User: The target is a sulfurtransferase TusA family protein from Rhodospirillales, possibly one domain of it, and the binder is a nanobody.
Target sequence: MGDTTVLDVKGLGCPVPILRANRAVKEMIPGDTLEILATDSDAPQDFEIFCDNTGHRYLGCEKQDDVFVIRLEIVT
Starting nanobody sequence: QVQLVESGGGSVQAGGSLRLSCAASGVTDDDYFLGWFRQAPGKQREFVAAIDNKGVLKYYADSVKGRFTITRDNAKNTMYLQMDSLKPEDTAVYYCNALTADNYGNEDGYWGQGTQVTVSS

In silico complex, binder last:
Amino acid sequence: MGDTTVLDVKGLGCPVPILRANRAVKEMIPGDTLEILATDSDAPQDFEIFCDNTGHRYLGCEKQDDVFVIRLEIVT
Amino acid sequence: QVQLVESGGGSVQAGGSLRLSCAASGVTDDDYFLGWFRQAPGKQREFVAAIDNKGVLKYYADSVKGRFTITRDNAKNTMYLQMDSLKPEDTAVYYCNALTADNYGNEDGYWGQGTQVTVSS
């Protein structure tokens, strides 16, 4: 079971959550999970695009109150 | 030193097209985005589109998806925004922005001077 890193990007809009995620994954290893906390309504789709283009695995999105909790797994 | 120079703004009729250019220099970070933001009179600046430094990751605001296309010419270090099917609500000053580790999440980032786009009905 890999480690989980939490990325808090609540209150931030595109493309800032993606830029920070792109940085965060460089410090992570395959099997790790990145958990993104976002409030931008575009964030779930933006992270699907991120995974499609980087090869990381999109694990899903759930909404807790007004916060999207997005998870992805580092593949490379 | 980061410098951003926009060009390509102008006036067109609704349904028309314009292409904006942003020549970027001085960005040394390998993890950055170039982006377009716009500000209409009396409104807050809003995100339009962004592209990463390799031209792989592209993001658009919902209001422009399917009508605007962002591209990058790495040889010229220049970003382009092709704006098709323009509407009067696209009227704004368009700003080029460089988002790096130093400026993400704040308004003190690297901005161009802005270029006016006016779309008449």
Residue numbers simply count along each chain. Structures and outcomes alike are computed, not measured: each binding change is a structure prediction model's judgement of that variant's interface. First variant: Lys58 to Arg, in CDR2. Does this swap do anything to binding at all?

Model: Lys58 only grazes the target's Ile49. Not really; it's predicted neutral, so the working design stays as it was. Arg58 grazes Ile49 too, while Leu99 of the binder loses its packing on the target's Pro15. The swap keeps the positive charge, which probably explains why little changes.

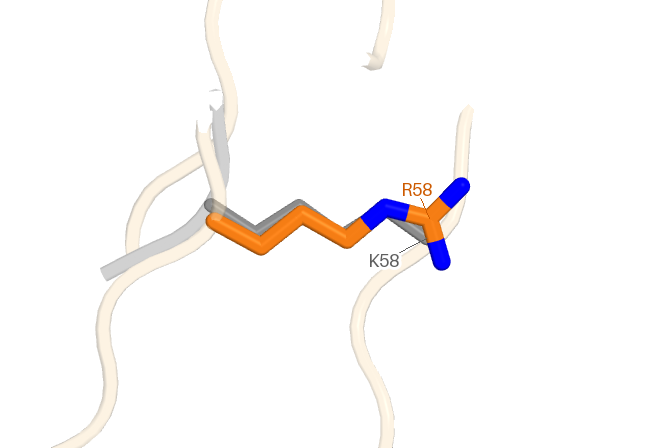
Close-up of Lys58 to Arg, old side chain gray and new one orange; no target residue, which would be blue, is close enough to be drawn. The close-ups each come from a single predicted structure, whose polar contacts are dashed; the text follows the consensus of the predictions, so the two can differ.

User: Next, two CDR1 swaps together: Asp29 to Gln and Asp31 to Leu. I would appreciate it if you could let me know whether they tend to improve or spoil binding to the target.

Model: Both aspartates form salt bridges with the target's Arg23; Asp31 also packs on Arg23 and pairs with Lys26. The prediction is that the pair tends to spoil binding, so neither swap is kept. The model can't place Gln29 or Leu31 reliably. Losing two negative charges opposite a basic patch is a likely reason, though the two effects can't be separated.

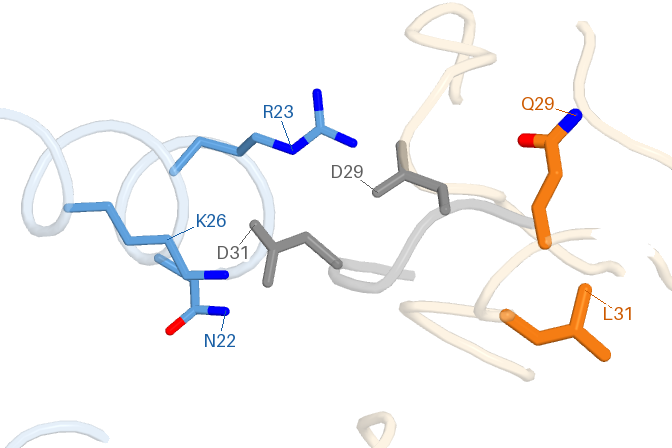
Close-up of Asp31 to Leu and Asp29 to Gln, the variant laid onto the earlier design's pose, with the target's Asn22, Arg23 and Lys26.

User: Report the expected binding outcome of Leu57 to Val, in CDR2, relative to the working design.

Model: Leu57 packs on the target's Phe50 and Asn53. The variant is likely comparable to the working design, which stays unchanged. Val57 keeps Asn53 but not Phe50, and neighbouring Val56 lets go of Asn53. Both side chains are greasy, so this edge of the interface seems to tolerate a slightly smaller one.

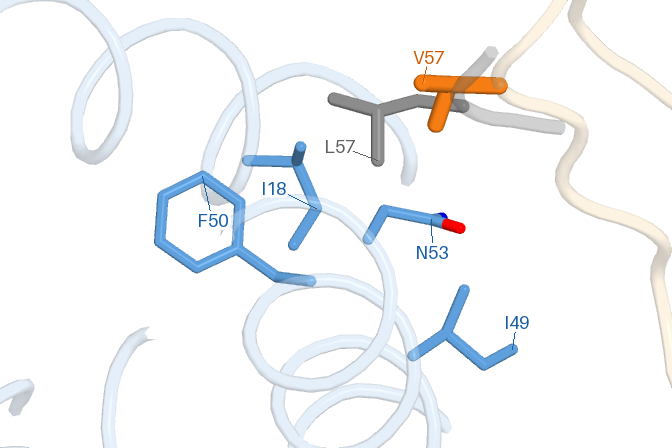
Close-up of Leu57 to Val, with the target's Ile18, Ile49, Phe50 and Asn53.

User: Should Val56 to Leu, next door in CDR2, be considered a gain-of-binding variant?

Model: Val56 packs on the target's Asn53. No, predicted binding is neutral, and Val56 stays. Leu56 makes only glancing contact with Asn53. Again one greasy side chain replaces another, and this contact seems to contribute little.

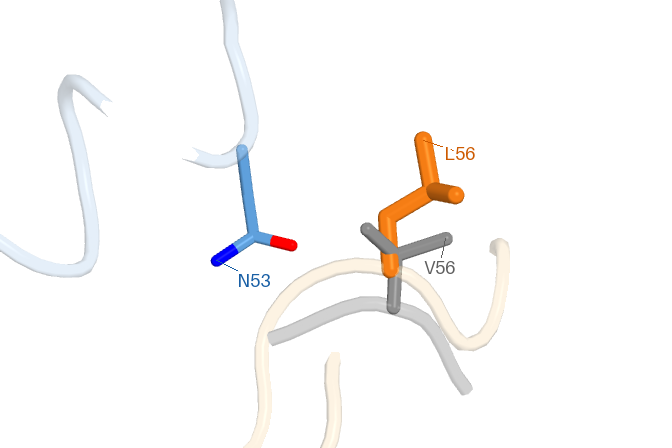
Close-up of Val56 to Leu, with the target's Asn53.

User: Weaker or stronger: the binder with Tyr32 to Ser in CDR1 and Tyr104 to Phe in CDR3?

Model: Tyr32 brushes the target's Leu19, while Tyr104 packs on Leu19 and Arg20. Neither, by prediction; both tyrosines stay. Ser32 has no steady contact, and Phe104 packs on Val16 instead. The binder's Ala101 gains packing on Arg20, while Phe33 and Leu99 lose theirs on Pro15. Gains and losses may roughly cancel.

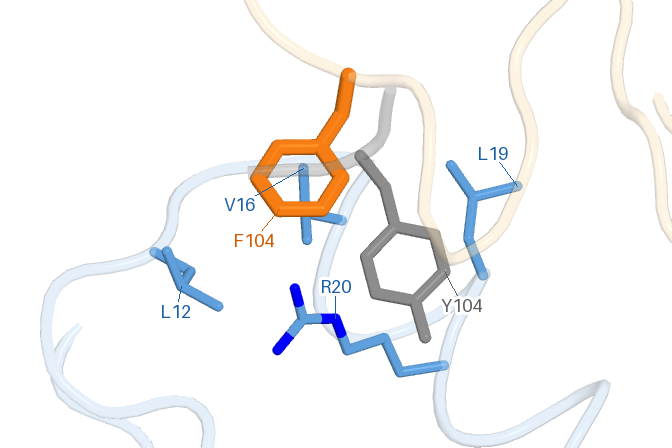
Close-up of Tyr104 to Phe, with the target's Leu12, Val16, Leu19 and Arg20.

User: If Tyr104 to Arg and Glu107 to Ile, both in CDR3, were made together, would you call the result a stronger or weaker binder?

Model: Tyr104 packs on the target's Leu19 and Arg20; Glu107 has no steady contact. Stronger, by prediction, and both swaps enter the working design. Arg104 touches nothing steadily, but Ile107 now packs on Leu19 and Arg20. The binder's Tyr59 side chain gains a hydrogen bond to the backbone of Asp46, and Asp102's backbone gains one to Arg23. A greasy side chain at 107 plausibly helps, but this pair alone can't assign the credit.

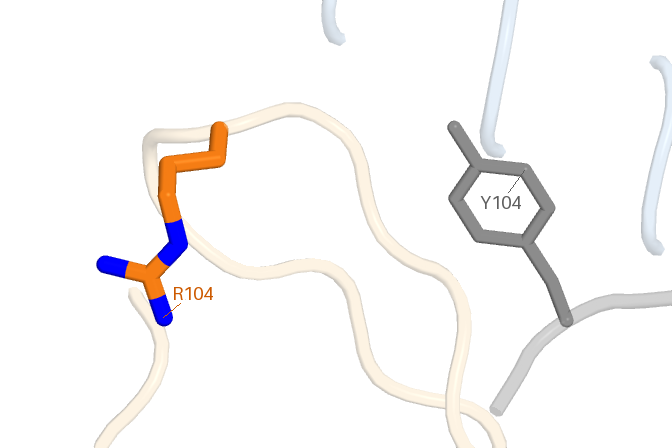
Close-up of Tyr104 to Arg, the old binder laid onto the new pose; no target residue is close enough to be drawn.

User: Now Leu99 to Tyr, also in CDR3. Does it do anything to binding?

Model: Leu99 packs on the target's Pro15. Yes, it's predicted to strengthen binding, and Tyr99 joins the working design. Tyr99 keeps Pro15 and adds Val16. The larger aromatic side chain probably covers more of this greasy surface.

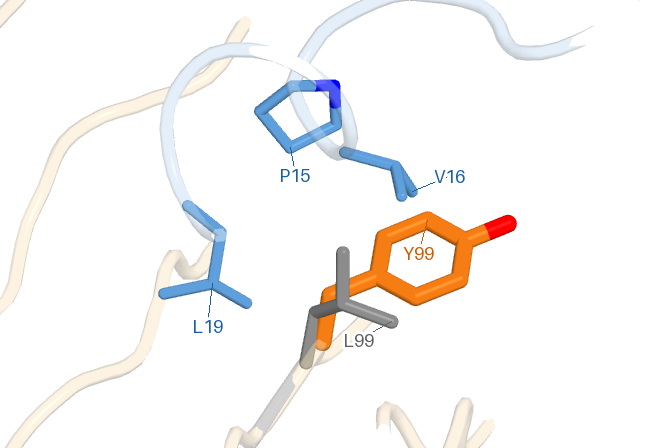
Close-up of Leu99 to Tyr, with the target's Pro15, Val16 and Leu19.

User: Does Phe33 to Tyr, in CDR1, tend to improve or spoil binding to the target?

Model: Phe33 packs on the target's Pro15, Ile18 and Leu19. The swap is predicted to spoil binding badly, so Phe33 stays. Tyr33 has no dependable placement. The added hydroxyl is probably unwelcome in such greasy surroundings.

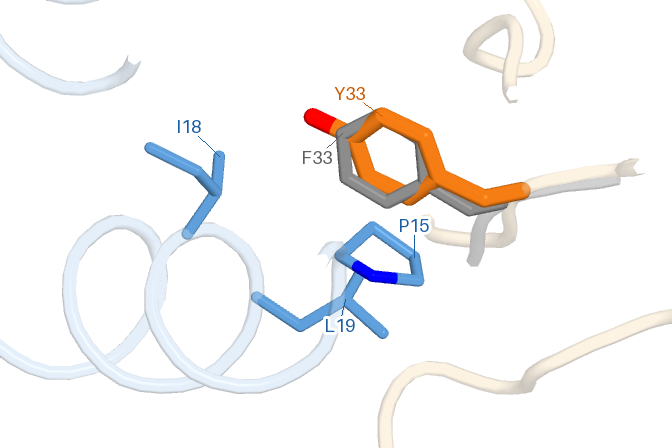
Close-up of Phe33 to Tyr, with the target's Pro15, Ile18 and Leu19.

User: And Phe33 to Trp? Report its expected outcome relative to the working design.

Model: The same three target residues, Pro15, Ile18 and Leu19, are at stake. Binding is likely to be severely impaired, and Phe33 stays again. Trp33 keeps Ile18 and Leu19 and reaches Asn22, but loses Pro15. Elsewhere in the binder, Phe47 gains Pro15 and Tyr99 gains Leu19, while the hydrogen bonds from Tyr59 to Asp46 and from Asn103 to Arg23 disappear. Trp is probably too large here.

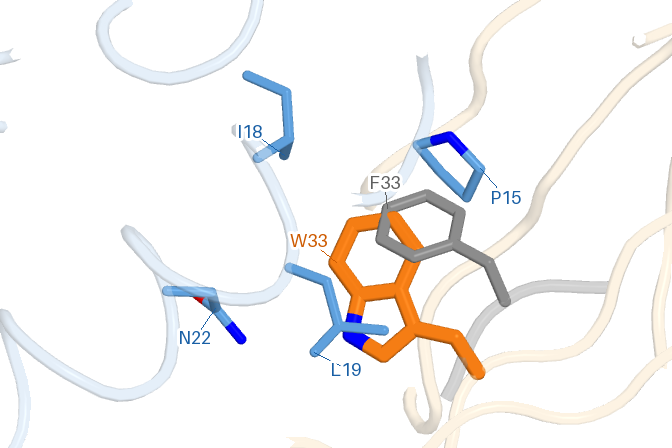
Close-up of Phe33 to Trp, with the target's Pro15, Ile18, Leu19 and Asn22.

User: Should Ile107 to Asp, in CDR3, be considered a gain-of-binding variant?

Model: Ile107 now packs on the target's Val16, Leu19 and Arg20. No, it's predicted to lose a great deal of binding, so Ile107 stays. Asp107 finds no steady contact. Asp102 gains a salt bridge with Arg23, Asn103's backbone bonds to Arg20 rather than Arg23, and Asn106's side chain bonds to the backbone of Gly13, but Asp31 loses its salt bridge with Arg23. Those new polar contacts don't appear to make up for replacing a greasy side chain with a charged one.

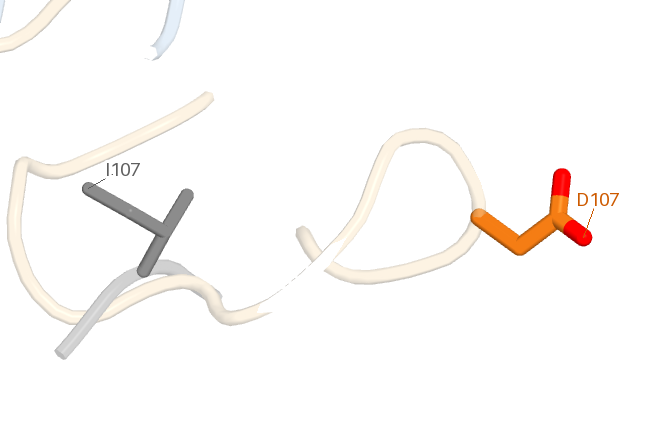
Close-up of Ile107 to Asp, the old binder laid onto the new pose; no target residue is close enough to be drawn.

User: Weaker or stronger: the binder with Tyr59 to Thr, in CDR2?

Model: Tyr59 packs on the target's Cys14, Ile18, Asp46 and Ile49, and its side chain hydrogen-bonds to Asp46's backbone. Weaker, by a large predicted margin; Tyr59 stays. Thr59 can't be positioned with confidence. It has a hydroxyl but is much smaller, probably too small to fill Tyr's place.

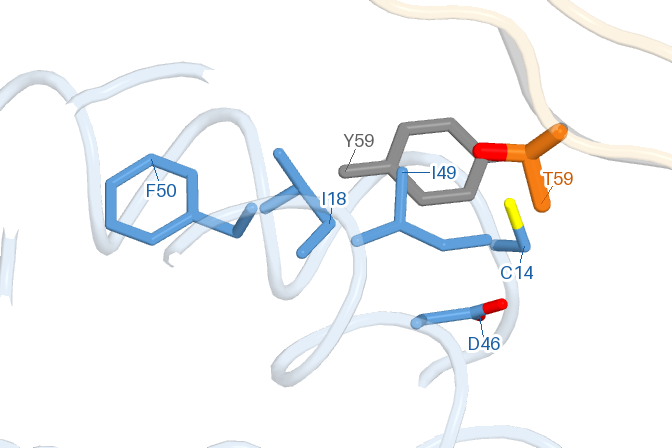
Close-up of Tyr59 to Thr, the variant laid onto the earlier design's pose, with the target's Cys14, Ile18, Asp46, Ile49 and Phe50.

User: If Tyr59 became Trp instead, would you call the result a stronger or weaker binder?

Model: The stakes are the same: packing on those four target residues, plus the hydrogen bond to Asp46. Much weaker, by prediction, and Tyr59 remains. Trp59's position is uncertain too. Trp is aromatic but bulkier and has no hydroxyl, so Tyr's size and polar tip may both matter.

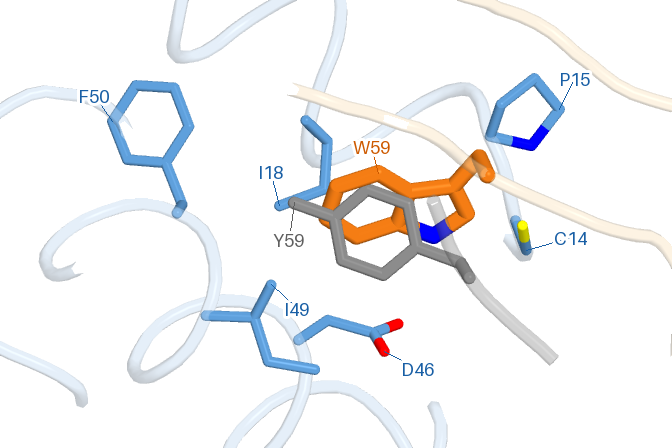
Close-up of Tyr59 to Trp, with the target's Cys14, Pro15, Ile18, Asp46, Ile49 and Phe50.

User: Back in CDR3, does Tyr99 to Val do anything to binding?

Model: Tyr99 packs on the target's Pro15 and Val16. Not really; it's predicted neutral, and Tyr99 stays. Val99 holds Pro15 and trades Val16 for Leu19, while Asn103's backbone loses its hydrogen bond to Arg23. Another greasy side chain seems able to serve here.

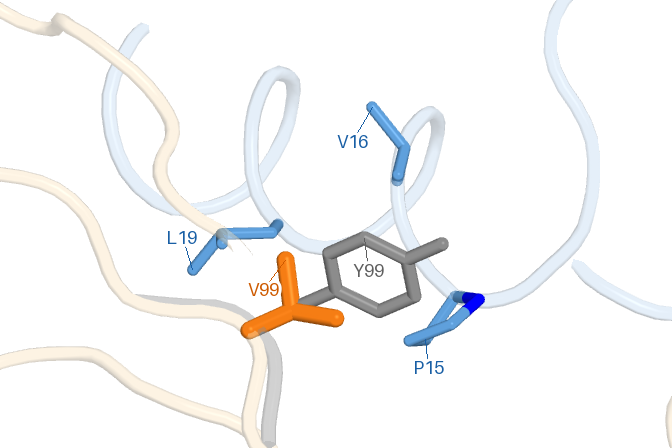
Close-up of Tyr99 to Val, with the target's Pro15, Val16 and Leu19.

User: What about Phe33 to Tyr and Tyr59 to Trp together: do they tend to improve or spoil binding?

Model: Phe33 covers the target's Pro15, Ile18 and Leu19; Tyr59 covers Cys14, Ile18, Asp46 and Ile49 and bonds to Asp46. Together the swaps are predicted to spoil binding severely, and neither is kept. Neither new side chain settles reliably. Each swap alone had the same large predicted cost, so nothing suggests that one rescues the other.

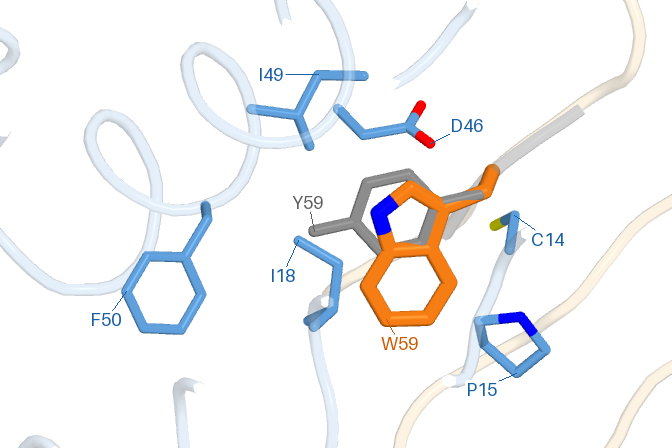
Close-up of Tyr59 to Trp in the double variant, laid onto the earlier design's pose, with the target's Cys14, Pro15, Ile18, Asp46, Ile49 and Phe50.

User: Report the expected outcome of Gly105 to Asp, in CDR3, relative to the working design.

Model: Gly105 lightly touches the target's Arg20 and Arg23. Binding is likely to be severely impaired, so Gly105 stays. Asp105 only skims Arg20. Tyr99 shifts from Pro15 to Leu19 and bonds to Arg20, Ala101 loses Leu19, and Asp31 loses its salt bridge with Arg23. Glycine is the smallest residue, so a larger, charged one may disturb the loop, despite the arginines nearby.

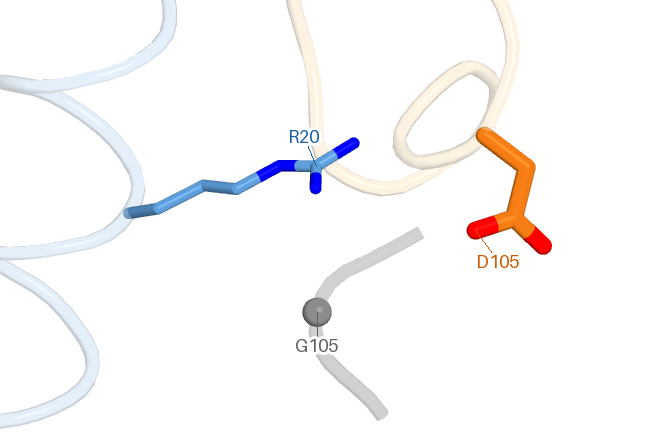
Close-up of Gly105 to Asp, the old binder laid onto the new pose, with the target's Arg20.

User: Should Asn103 to Thr, in CDR3, be considered a gain-of-binding variant?

Model: Asn103 hydrogen-bonds to the target's Arg23 through its backbone. Yes, it's predicted to gain binding, and Thr103 enters the working design. Thr103's backbone makes the same bond, so the listed contacts don't explain the gain.

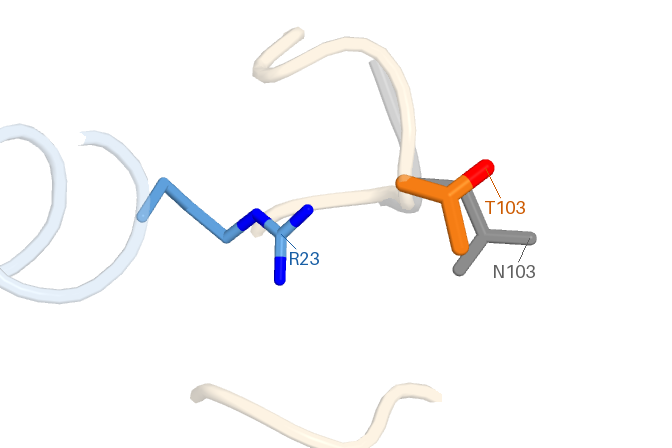
Close-up of Asn103 to Thr, with the target's Arg23.

User: Weaker or stronger: the binder with Phe33 to Leu and Thr103 to Trp?

Model: Phe33 packs on the target's Pro15, Ile18 and Leu19, and Thr103's backbone bonds to Arg23. Much weaker, by prediction; both residues stay. Neither replacement can be placed confidently. Leu33 is greasy but lacks the aromatic ring, and Trp103 is far bulkier than Thr; their shares of the loss are unknown.

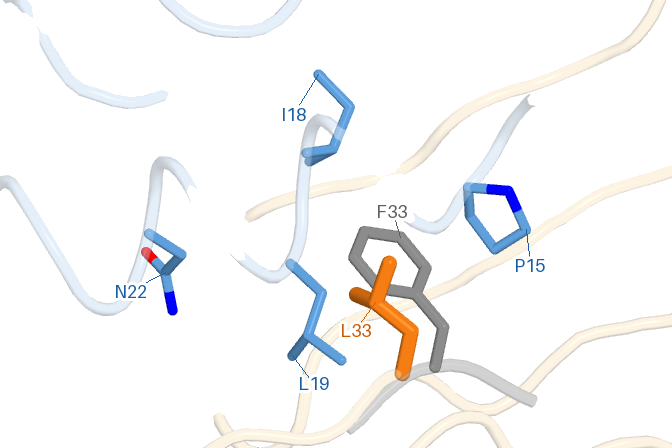
Close-up of Phe33 to Leu, with the target's Pro15, Ile18, Leu19 and Asn22.

User: If Ala50 to Gly in CDR2 and Tyr99 to Asp in CDR3 were made, would you call the result a stronger or weaker binder?

Model: Ala50 packs on the target's Pro15, and Tyr99 on Pro15 and Val16. Much weaker, by prediction, and neither swap is kept. Both new residues lack a trustworthy position. A charge at 99 facing greasy residues is a plausible culprit, but Ala50 to Gly wasn't separated from it.

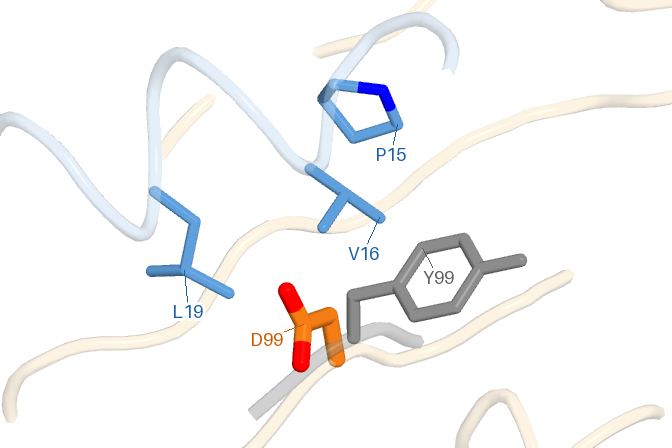
Close-up of Tyr99 to Asp, the variant laid onto the earlier design's pose, with the target's Pro15, Val16 and Leu19.

User: Which design is best overall, then?

Model: The one carrying Leu99 to Tyr, Asn103 to Thr, Tyr104 to Arg and Glu107 to Ile. It is predicted to bind far more strongly than the start.
Final nanobody sequence: QVQLVESGGGSVQAGGSLRLSCAASGVTDDDYFLGWFRQAPGKQREFVAAIDNKGVLKYYADSVKGRFTITRDNAKNTMYLQMDSLKPEDTAVYYCNAYTADTRGNIDGYWGQGTQVTVSS

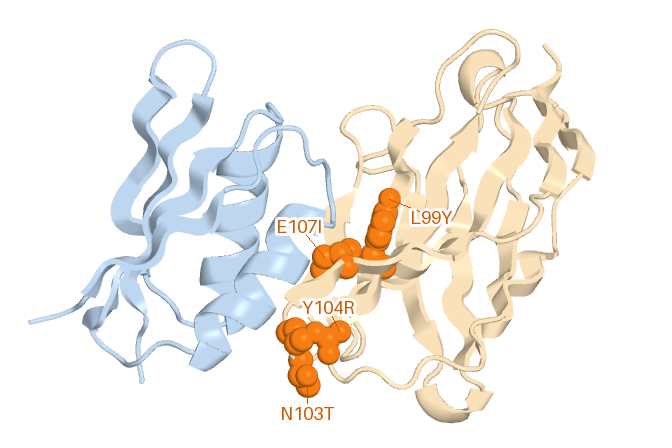
The whole final complex, target pale blue and binder pale orange, with the side chains that differ from the start as orange spheres.

User: So what does this target want from a binder?

Model: The predictions favor a greasy centre with acidic charge beside it. Position 33 wants Phe, against the target's Pro15, Ile18 and Leu19; Tyr and Trp each fail there, and Leu fails in a pair. Position 59 wants Tyr, for packing around Cys14, Ile18 and Ile49 and a bond to Asp46's backbone; neither Thr nor Trp substitutes.

In CDR3, position 107 favors greasy Ile over Asp, against Val16, Leu19 and Arg20. Position 99 favors Tyr over Leu, with Val comparable to Tyr; Asp there fell in a losing pair. Gly105 is best left alone, and Thr at 103 helps for reasons the contacts don't show.

Opposite the target's Arg23 and Lys26, keep acidic Asp31. Asp29 was only changed alongside it, so its own share is unknown. Positions 56 and 57 accept either Val or Leu. Above all, avoid putting charge into the greasy centre, or resizing the aromatics at 33 and 59.